Mutating a nanobody against Caenorhabditis elegans profilin-1

The target was profilin-1 (pfn-1): MSGWNAYIDTMTAAAPSIKRCAIVGAADGSVWARTEADNVFKASEEELKTFVALFNDVTQVPAKGADIEGVHYVVPRTEESLIFGKKENTGFFAVKTKSAVLIAVYEGPNEVAAQVRKAVESMQTYLNNAGY

The starting binder was a nanobody: EVQLVESGGGLVQPGGSLTLSCAASGFTFDDYALAWYRQAPGKKRELVAGISSGGSTVYMDSVKGRFTISRDNAKNSVYLQMNSLRAEDTAVYYCAAPVPPPYGYGFDYWGQGTLVTVSS

Folding the sequences together gives this model.
Amino acid sequence: MSGWNAYIDTMTAAAPSIKRCAIVGAADGSVWARTEADNVFKASEEELKTFVALFNDVTQVPAKGADIEGVHYVVPRTEESLIFGKKENTGFFAVKTKSAVLIAVYEGPNEVAAQVRKAVESMQTYLNNAGY
Amino acid sequence: EVQLVESGGGLVQPGGSLTLSCAASGFTFDDYALAWYRQAPGKKRELVAGISSGGSTVYMDSVKGRFTISRDNAKNSVYLQMNSLRAEDTAVYYCAAPVPPPYGYGFDYWGQGTLVTVSS
Repeated sequence: MSGWNAYIDTMTAAAPSIKRCAIVGAADGSVWARTEADNVFKASEEELKTFVALFNDVTQVPAKGADIEGVHYVVPRTEESLIFGKKENTGFFAVKTKSAVLIAVYEGPNEVAAQVRKAVESMQTYLNNAGY
Repeated sequence: EVQLVESGGGLVQPGGSLTLSCAASGFTFDDYALAWYRQAPGKKRELVAGISSGGSTVYMDSVKGRFTISRDNAKNSVYLQMNSLRAEDTAVYYCAAPVPPPYGYGFDYWGQGTLVTVSS
């Protein structure tokens, strides 16, 4: 079991509404860890490369939205290291660290979105402080 | 301050049509995605449709093909064209917008809502 899988477990435990998540390399979208088994994070290598590149200029993202796992989301707004999207009763939060992008896909109303954001931002802070 | 004012709701028979409008003020309308939510009695609020600042759209599955979200940036307005209405579309419809960073976690500003009733 890789050490990166423990961070997946930490995020999903902190916000149970997270259905799938991944930690991917910020430069190339390579998967360092992801949810597996019944809740596999199903993004292709090419989709992840395109997705992480959105952090090169987050100001362009709200105009086009974002795609992950073949699903299109509207992006209400962005922050320098944060992209989040909405579709129906689902959404995602993605945050960038020095070396990685953390992606969490969740289901539920706006009330659970705060828990998801807090979980990914806590991990963002931890990884940044650890040099990642 | 942000204001969102919905209009266009009313009583309509099944199969009918309505156009909802939302007039927005107090923020840079062109920079943000906008959304329509609805809440039926005894149910949770749900995202009906969203539109990016550049015009791309998402819809909940049950309304896709029947509802169309659009925006007019010159009028700071967002619309929901509702066709082929069904009884289960009965709800209060809310226009929604994000707040500026660092606050919020989605569409955080809401209007007062406009009631749509679909009954025979």

The site on the target comprised strand residues H72, Y73, V74, K86 and K87, helical residues P62 to K64, loop residues P76, R77, E79 and E88, and a helix bearing N110, A113, A114 and R117. Numbering is sequential along each chain and follows no antibody scheme. Nothing was measured in an assay; every structure and every effect on binding was predicted by a model. Each design was compared with the template, the best design so far.

The first design changed S to N at position 56 in CDR2 and V to L at position 99 in CDR3. The starting nanobody could not be placed reliably on the target, so neither old residue had assignable contacts. The change was predicted to be neutral for binding. Placement stayed uncertain, and the template stood.

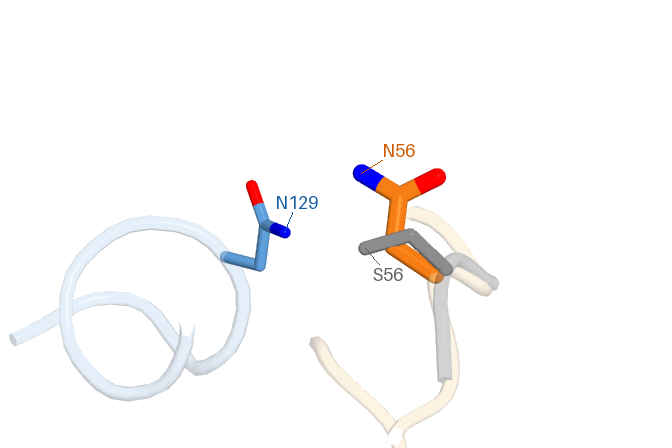
S to N at position 56 near target N129, with the old binder laid onto the new pose, the old side chain gray, the new one orange and the target blue. Dashes in these pictures mark polar contacts in a single prediction; the text counts only contacts that most of the models share.

The second design paired V to L at position 99 with Y to T at position 103, also in CDR3. Introducing the pair left the predicted affinity as poor as before. No dependable interface emerged, and neither mutation was kept.

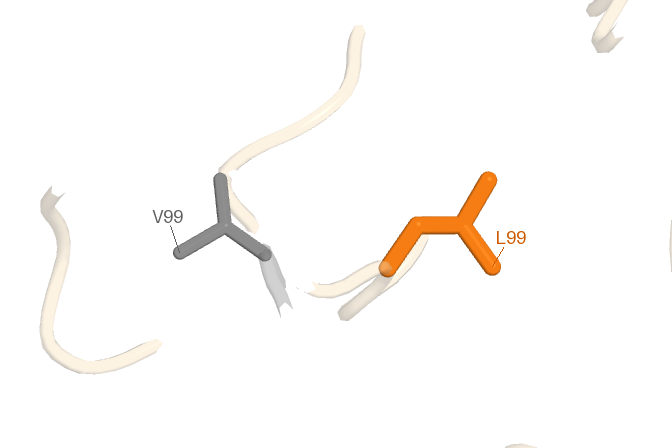
V to L at position 99, with no target residue close enough to draw.

The third design combined D to R at position 31 in CDR1 with V to L at position 99. The computed consequence was equally poor binding. Reversing a charge alongside the leucine did not settle the nanobody, and the template remained.

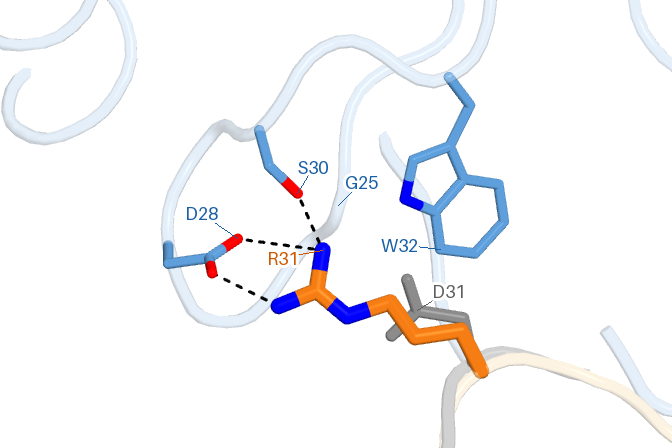
D to R at position 31 near target G25, D28, S30 and W32, with the old binder laid onto the new pose.

Next came V to L at position 99 with Y to S at position 103. The predicted effect on binding was neutral. There were still no trustworthy contacts to interpret, and the pair was dropped.

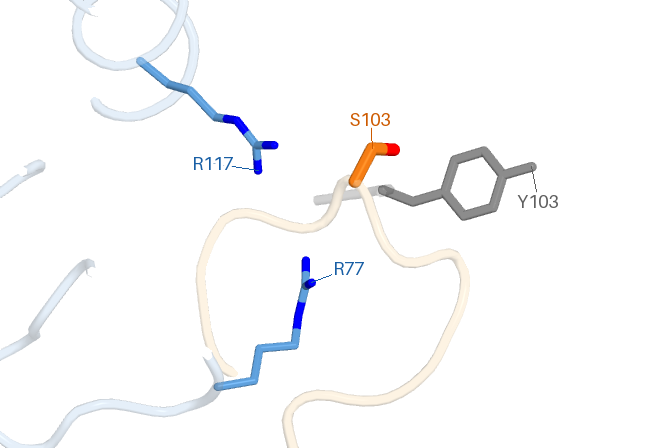
Y to S at position 103, with target R77 and R117.

The fifth design changed D to N at position 31, V to S at position 99 and Y to E at position 103. Carrying these, the modelled complex appeared more stable, and the design became the template. The nanobody now had a defined position: its S99 and E103 made backbone hydrogen bonds to target R77, while its N31 grazed target P62 and P76. Glutamate may have suited the positive charge around target R77 and R117, but no mutation was tested alone.

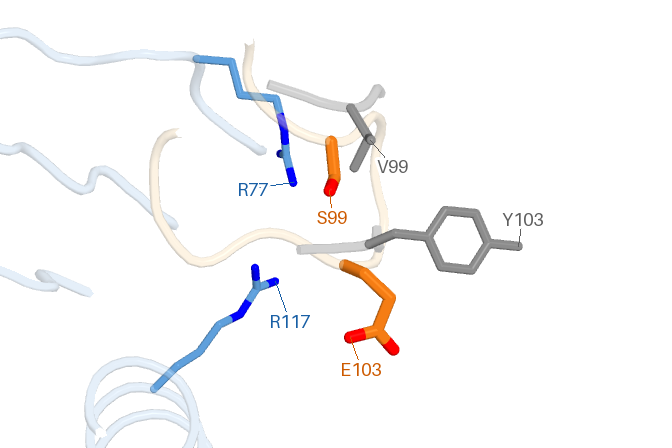
Y to E at position 103 and V to S at position 99, with target R77 and R117.

In CDR2, S to G at position 52 accompanied S to T at position 53. Both serines had hydrogen-bonded to the backbone of target A63, and binder S53 also to that of P62. The variant looked like a far better binder in the prediction and became the template. Binder T53 kept hydrogen bonds to both residues and packed against P62, while G52 made only light contact. Elsewhere, binder S56 gained contacts with target K64 and H72, and binder Y59 a backbone hydrogen bond to target K87. Removing one side chain and adding a methyl group next door plausibly let the loop seat more closely.

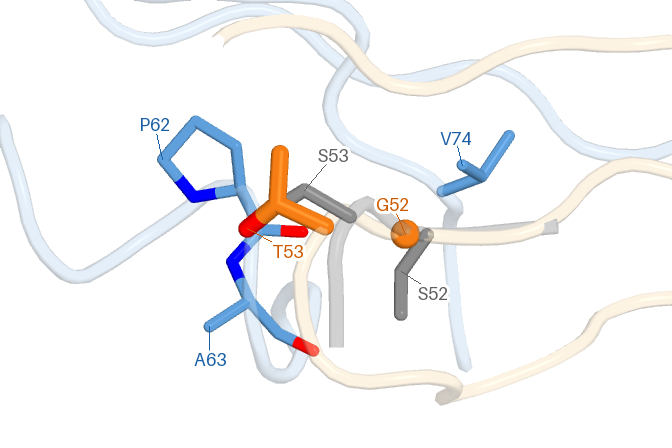
S to T at position 53 and S to G at position 52, with target P62, A63 and V74.

The seventh design changed G to S at position 52, T to S at position 53 and S to K at position 99. The first two positions had faced target P62 and A63, and the third had bonded through its backbone to target R77. The change was predicted to hurt binding greatly and was discarded. Reliable placement was lost. Only binder K99 distinguished this design from the fifth, suggesting that lysine was poorly tolerated in combination with the two serines.

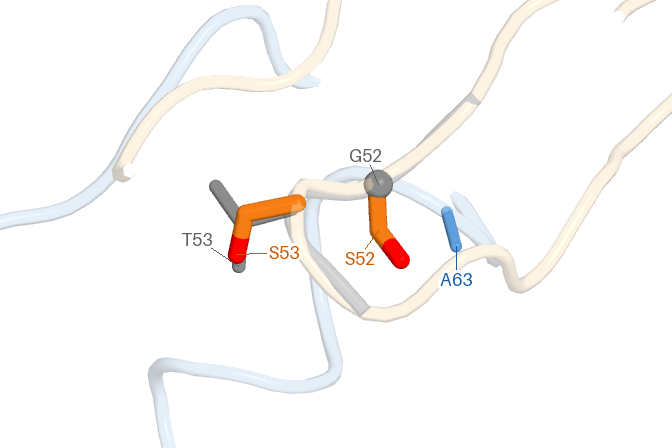
T to S at position 53 and G to S at position 52 near target A63, with the old binder laid onto the new pose.

G to M at position 55 replaced a residue that only brushed target A63. Introducing methionine kept the predicted affinity about the same, and the template stood. The new residue also just brushed A63, while small gains and losses occurred elsewhere. Its long side chain probably found little surface to cover.

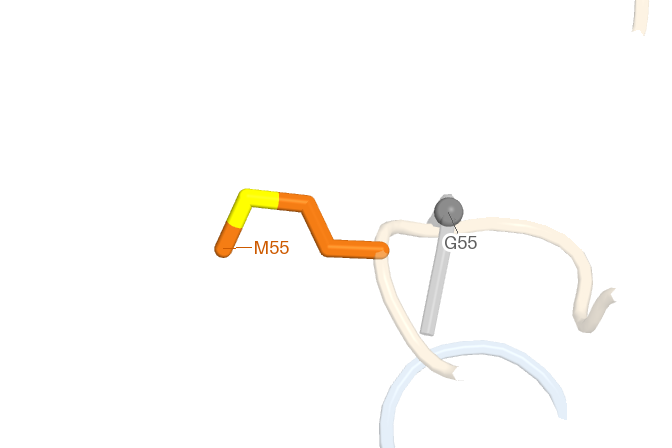
G to M at position 55, with no target residue near enough to show.

T to S at position 53 was then made alone, where threonine had packed against target P62 and hydrogen-bonded to P62 and A63. The predicted consequence was weakened binding, so threonine stayed. Serine preserved the hydrogen bonds but lost the packing, and a salt bridge from binder D61 to target K87 also disappeared. Threonine's methyl group likely mattered by resting against the nonpolar proline ring.

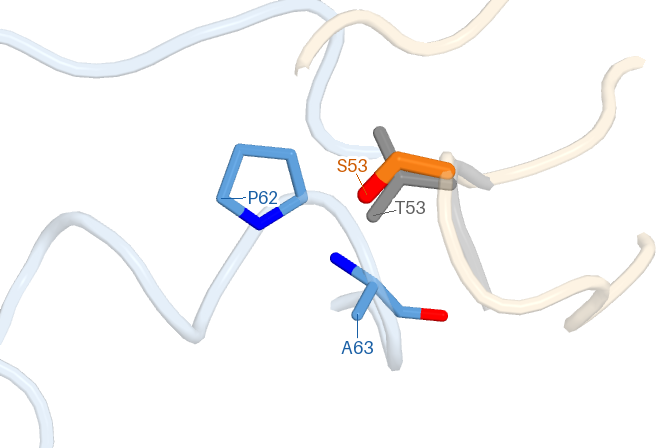
T to S at position 53, with target P62 and A63.

The tenth design changed I to V at position 51, S to K at position 99 and P to E at position 100. Binder I51 had skimmed target V74, S99 had made a backbone bond to target R77, and P100 had lightly touched that arginine. The computed effect on binding was positive, and all three were carried forward. The contacts were essentially unchanged and did not explain the gain. Lysine at position 99 was evidently acceptable in this background.

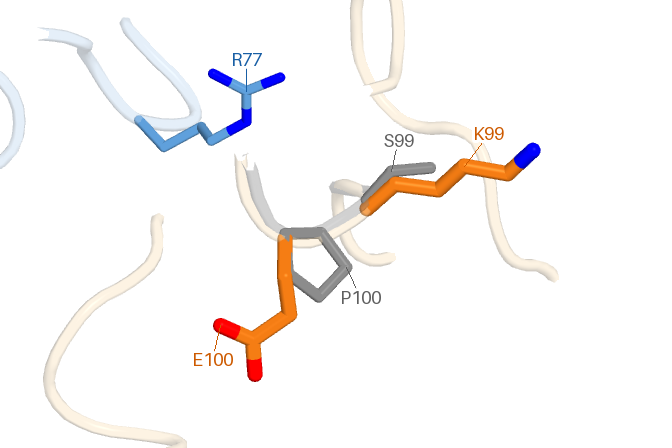
S to K at position 99 and P to E at position 100, with target R77.

The next design changed Y to M at position 32, S to W at position 56, T to Y at position 57, E to D at position 100 and Y to M at position 105. Binder Y32 had rested on target R77, S56 had engaged target K64 and H72, and Y105 had covered target A113, A114 and R117; the others made marginal contact. Carrying these mutations, the modelled complex appeared far less stable, and the template was retained. Binder W56 and M105 packed broadly, but M32 left target R77 and T53 lost its hold on target P62 and A63. The added bulk may have displaced CDR2, although the causes could not be separated.

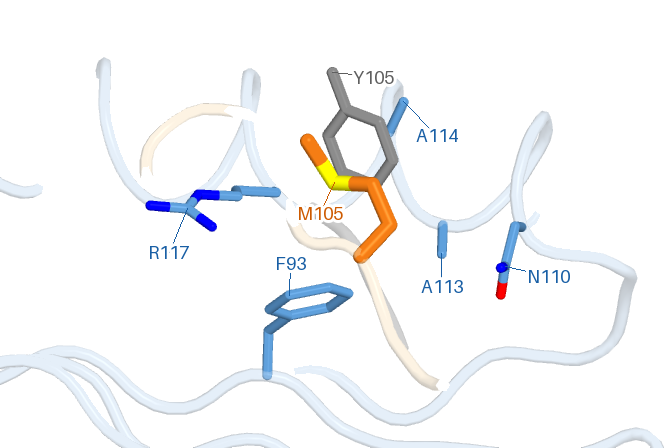
Y to M at position 105, with target F93, N110, A113, A114 and R117.

The twelfth design changed N to T at position 31, L to M at position 34, T to P at position 53, G to D at position 55 and S to D at position 56. Binder T53 had held target P62 and A63, and S56 target K64 and H72; the rest touched little or nothing. The variant looked like a slightly better binder in the model and became the template. Binder P53, which lacks an amide hydrogen, gave up the hydrogen bonds but lay against target P62 and A63. Binder D56 packed against target K64 and H72 and hydrogen-bonded to the histidine. Its negative charge may have suited the nearby lysine.

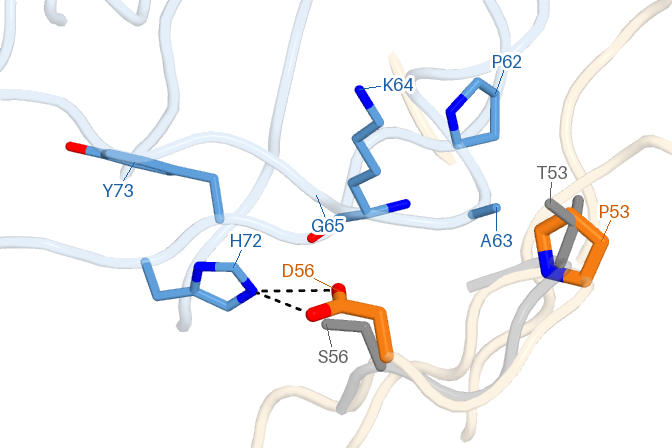
S to D at position 56 and T to P at position 53, with target P62, A63, K64 and H72.

P to S at position 53 came with Y to F at position 59. The proline had lain against target P62 and A63, and the tyrosine's backbone had bonded to target K87. The change was predicted to be roughly neutral for binding and was not kept. Serine restored the hydrogen bonds and, in this setting, also packed against target P62, perhaps compensating for the proline. Phenylalanine kept the backbone bond, which needs no hydroxyl.

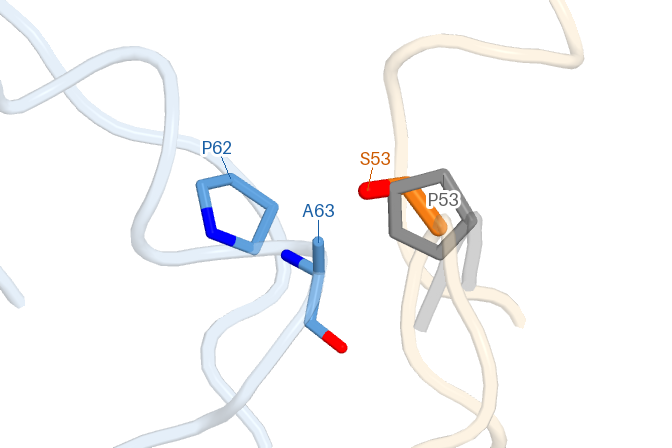
P to S at position 53, with target P62 and A63.

The fourteenth design changed G to M at position 52, K to D at position 99 and F to I at position 107. Binder G52 had grazed target P62, K99 had bonded to target R77, and F107 had nestled against target V74, P76 and K86. Introducing these lowered the predicted affinity sharply, and they were discarded. No credible pose remained. Crowding at position 52 or loss of the aromatic ring could have been responsible, as could the charge reversal.

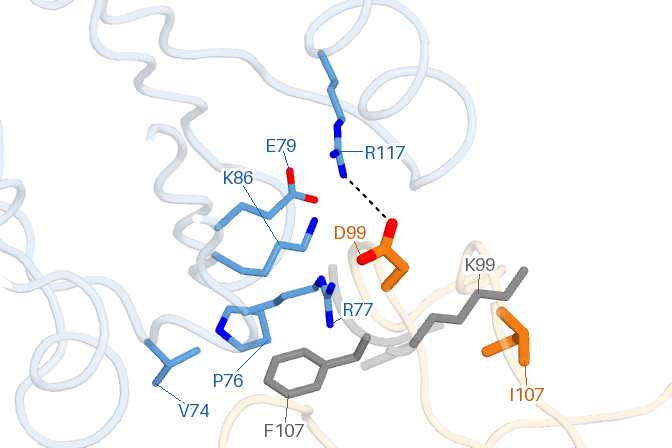
K to D at position 99 and F to I at position 107, with target V74, P76, R77 and K86.

Then came P to T at position 53, G to A at position 54, D to G at position 55 and P to A at position 101. Binder P53 had packed against target P62 and A63, its two neighbours had brushed A63, and binder P101 had rested on target R77 and E79. The predicted consequence was slightly strengthened binding, giving a new template. Binder T53 recovered its hydrogen bonds, A54 packed against target A63, and A101 retained packing only with target E79. A closer CDR2 fit was a plausible reason.

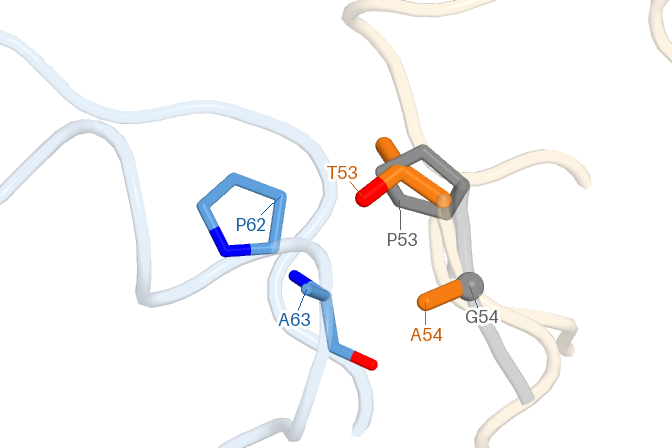
P to T at position 53 and G to A at position 54, with target P62 and A63.

The sixteenth design changed D to N at position 30, T to V at position 31 and A to P at position 101. Binder D30 had no lasting contact, T31 skimmed target P62 and P76, and A101 lay against target E79. The modelled effect on binding was about neutral, and the template stayed. Proline added packing with target R77, while binder Y59 lost its bond to target K87. The CDR1 positions remained peripheral, which probably explained their tolerance.

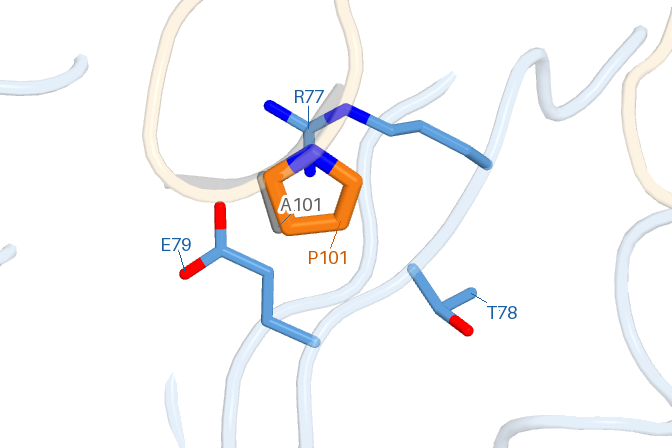
A to P at position 101, with target R77, T78 and E79.

A to D at position 101 altered that same contact with target E79. Carrying aspartate, the computed complex appeared slightly less stable, so alanine was kept. Binder D101 gained a backbone bond to target R77 but stopped packing against E79, and binder E103 lost its own bond to R77. Repulsion between the aspartate and target E79 was a likely contributor.

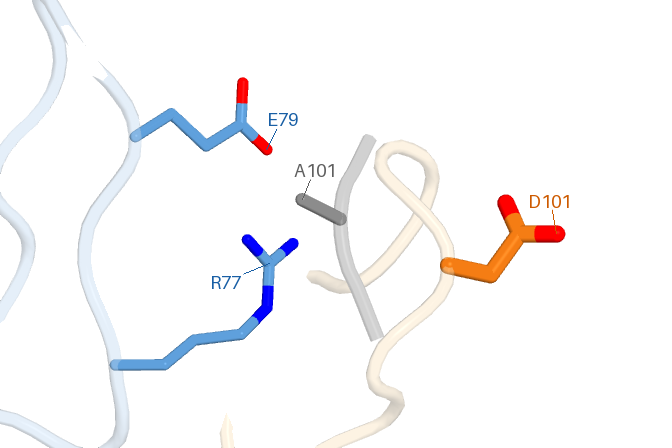
A to D at position 101, with target R77 and E79.

Y to F at position 59 was next paired with A to P at position 101, at residues that had contacted target K87 and E79, respectively. In the prediction, the variant looked like neither a better nor a worse binder than the template, which remained. The backbone bond to K87 survived, and proline reached target R77 as well as E79. That extra packing apparently added little.

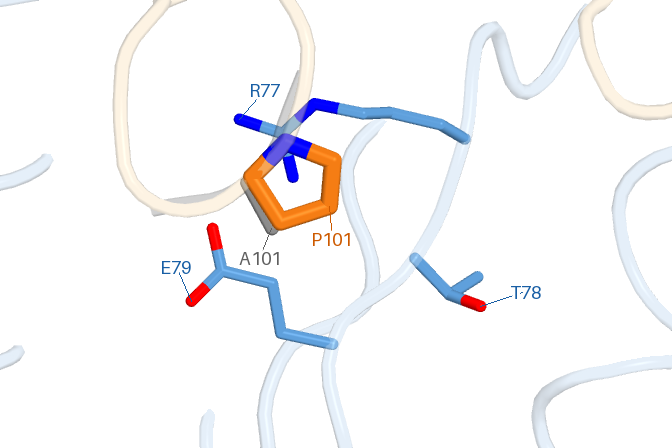
A to P at position 101, beside target R77, T78 and E79.

A to G at position 33 was also combined with A to P at position 101. Binder A33 had packed against target P76 and shared a backbone hydrogen bond with it, while A101 had touched target E79. The change was predicted to be about neutral for binding and was not adopted. Glycine kept the bond without the packing, binder V58 lost packing with target K87, and proline again reached target R77. The gains and losses may have cancelled.

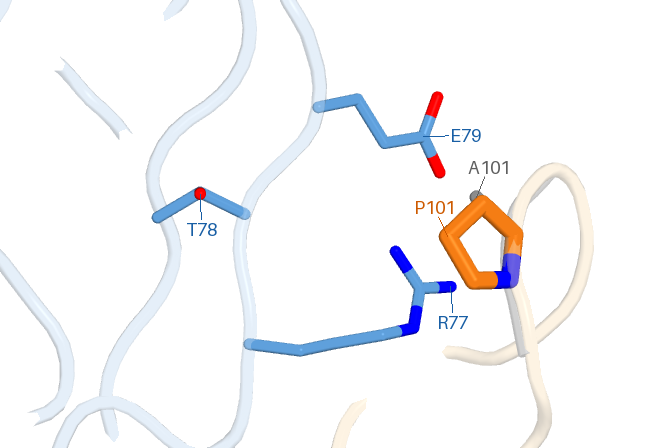
A to P at position 101, shown with target R77, T78 and E79.

The best design overall was the fifteenth, with a confidently modelled interface and far better predicted binding than the start: EVQLVESGGGLVQPGGSLTLSCAASGFTFDTYAMAWYRQAPGKKRELVAGVGTAGDTVYMDSVKGRFTISRDNAKNSVYLQMNSLRAEDTAVYYCAAPKEAPEGYGFDYWGQGTLVTVSS

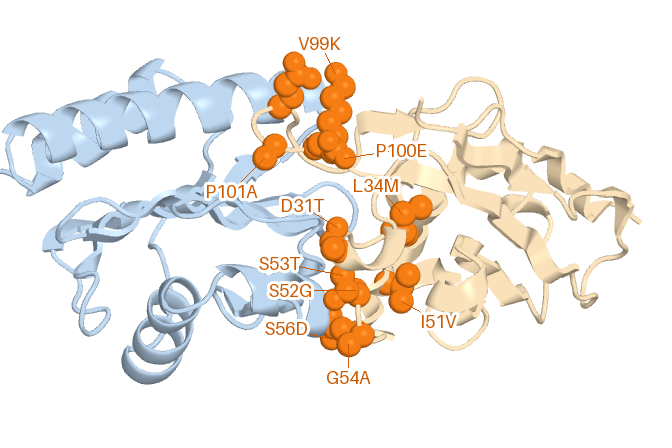
The whole final complex, with the target pale blue, the binder pale orange and side chains that differ from the start as orange spheres.

For this target, the predictions favored a compact CDR2 against target P62 to K64 and H72: glycine at position 52, a small residue at 54, and aspartate or serine at 56. Position 53 needed to pack against target P62. Threonine did so while hydrogen-bonding and beat serine in a direct comparison, and proline was also accommodated.

Around target R77 and R117, binder positions 99 and 102 to 104 supplied backbone hydrogen bonds, and position 101 suited alanine or proline. Aromatic binder residues provided packing: Y32 on target R77, Y105 on the helix bearing A113, and F107 on target V74, P76 and K86. These were replaced only in groups, so their individual importance remained an inference. Binder A33 held target P76, while binder L47 and V58 to D61 met the stretch from target K86 to E88 through nonpolar packing, backbone bonds and a salt bridge. The predictions argued mildly against aspartate at position 101, and strongly against combinations that added bulk at positions 52, 56 or 57 while removing those aromatic rings.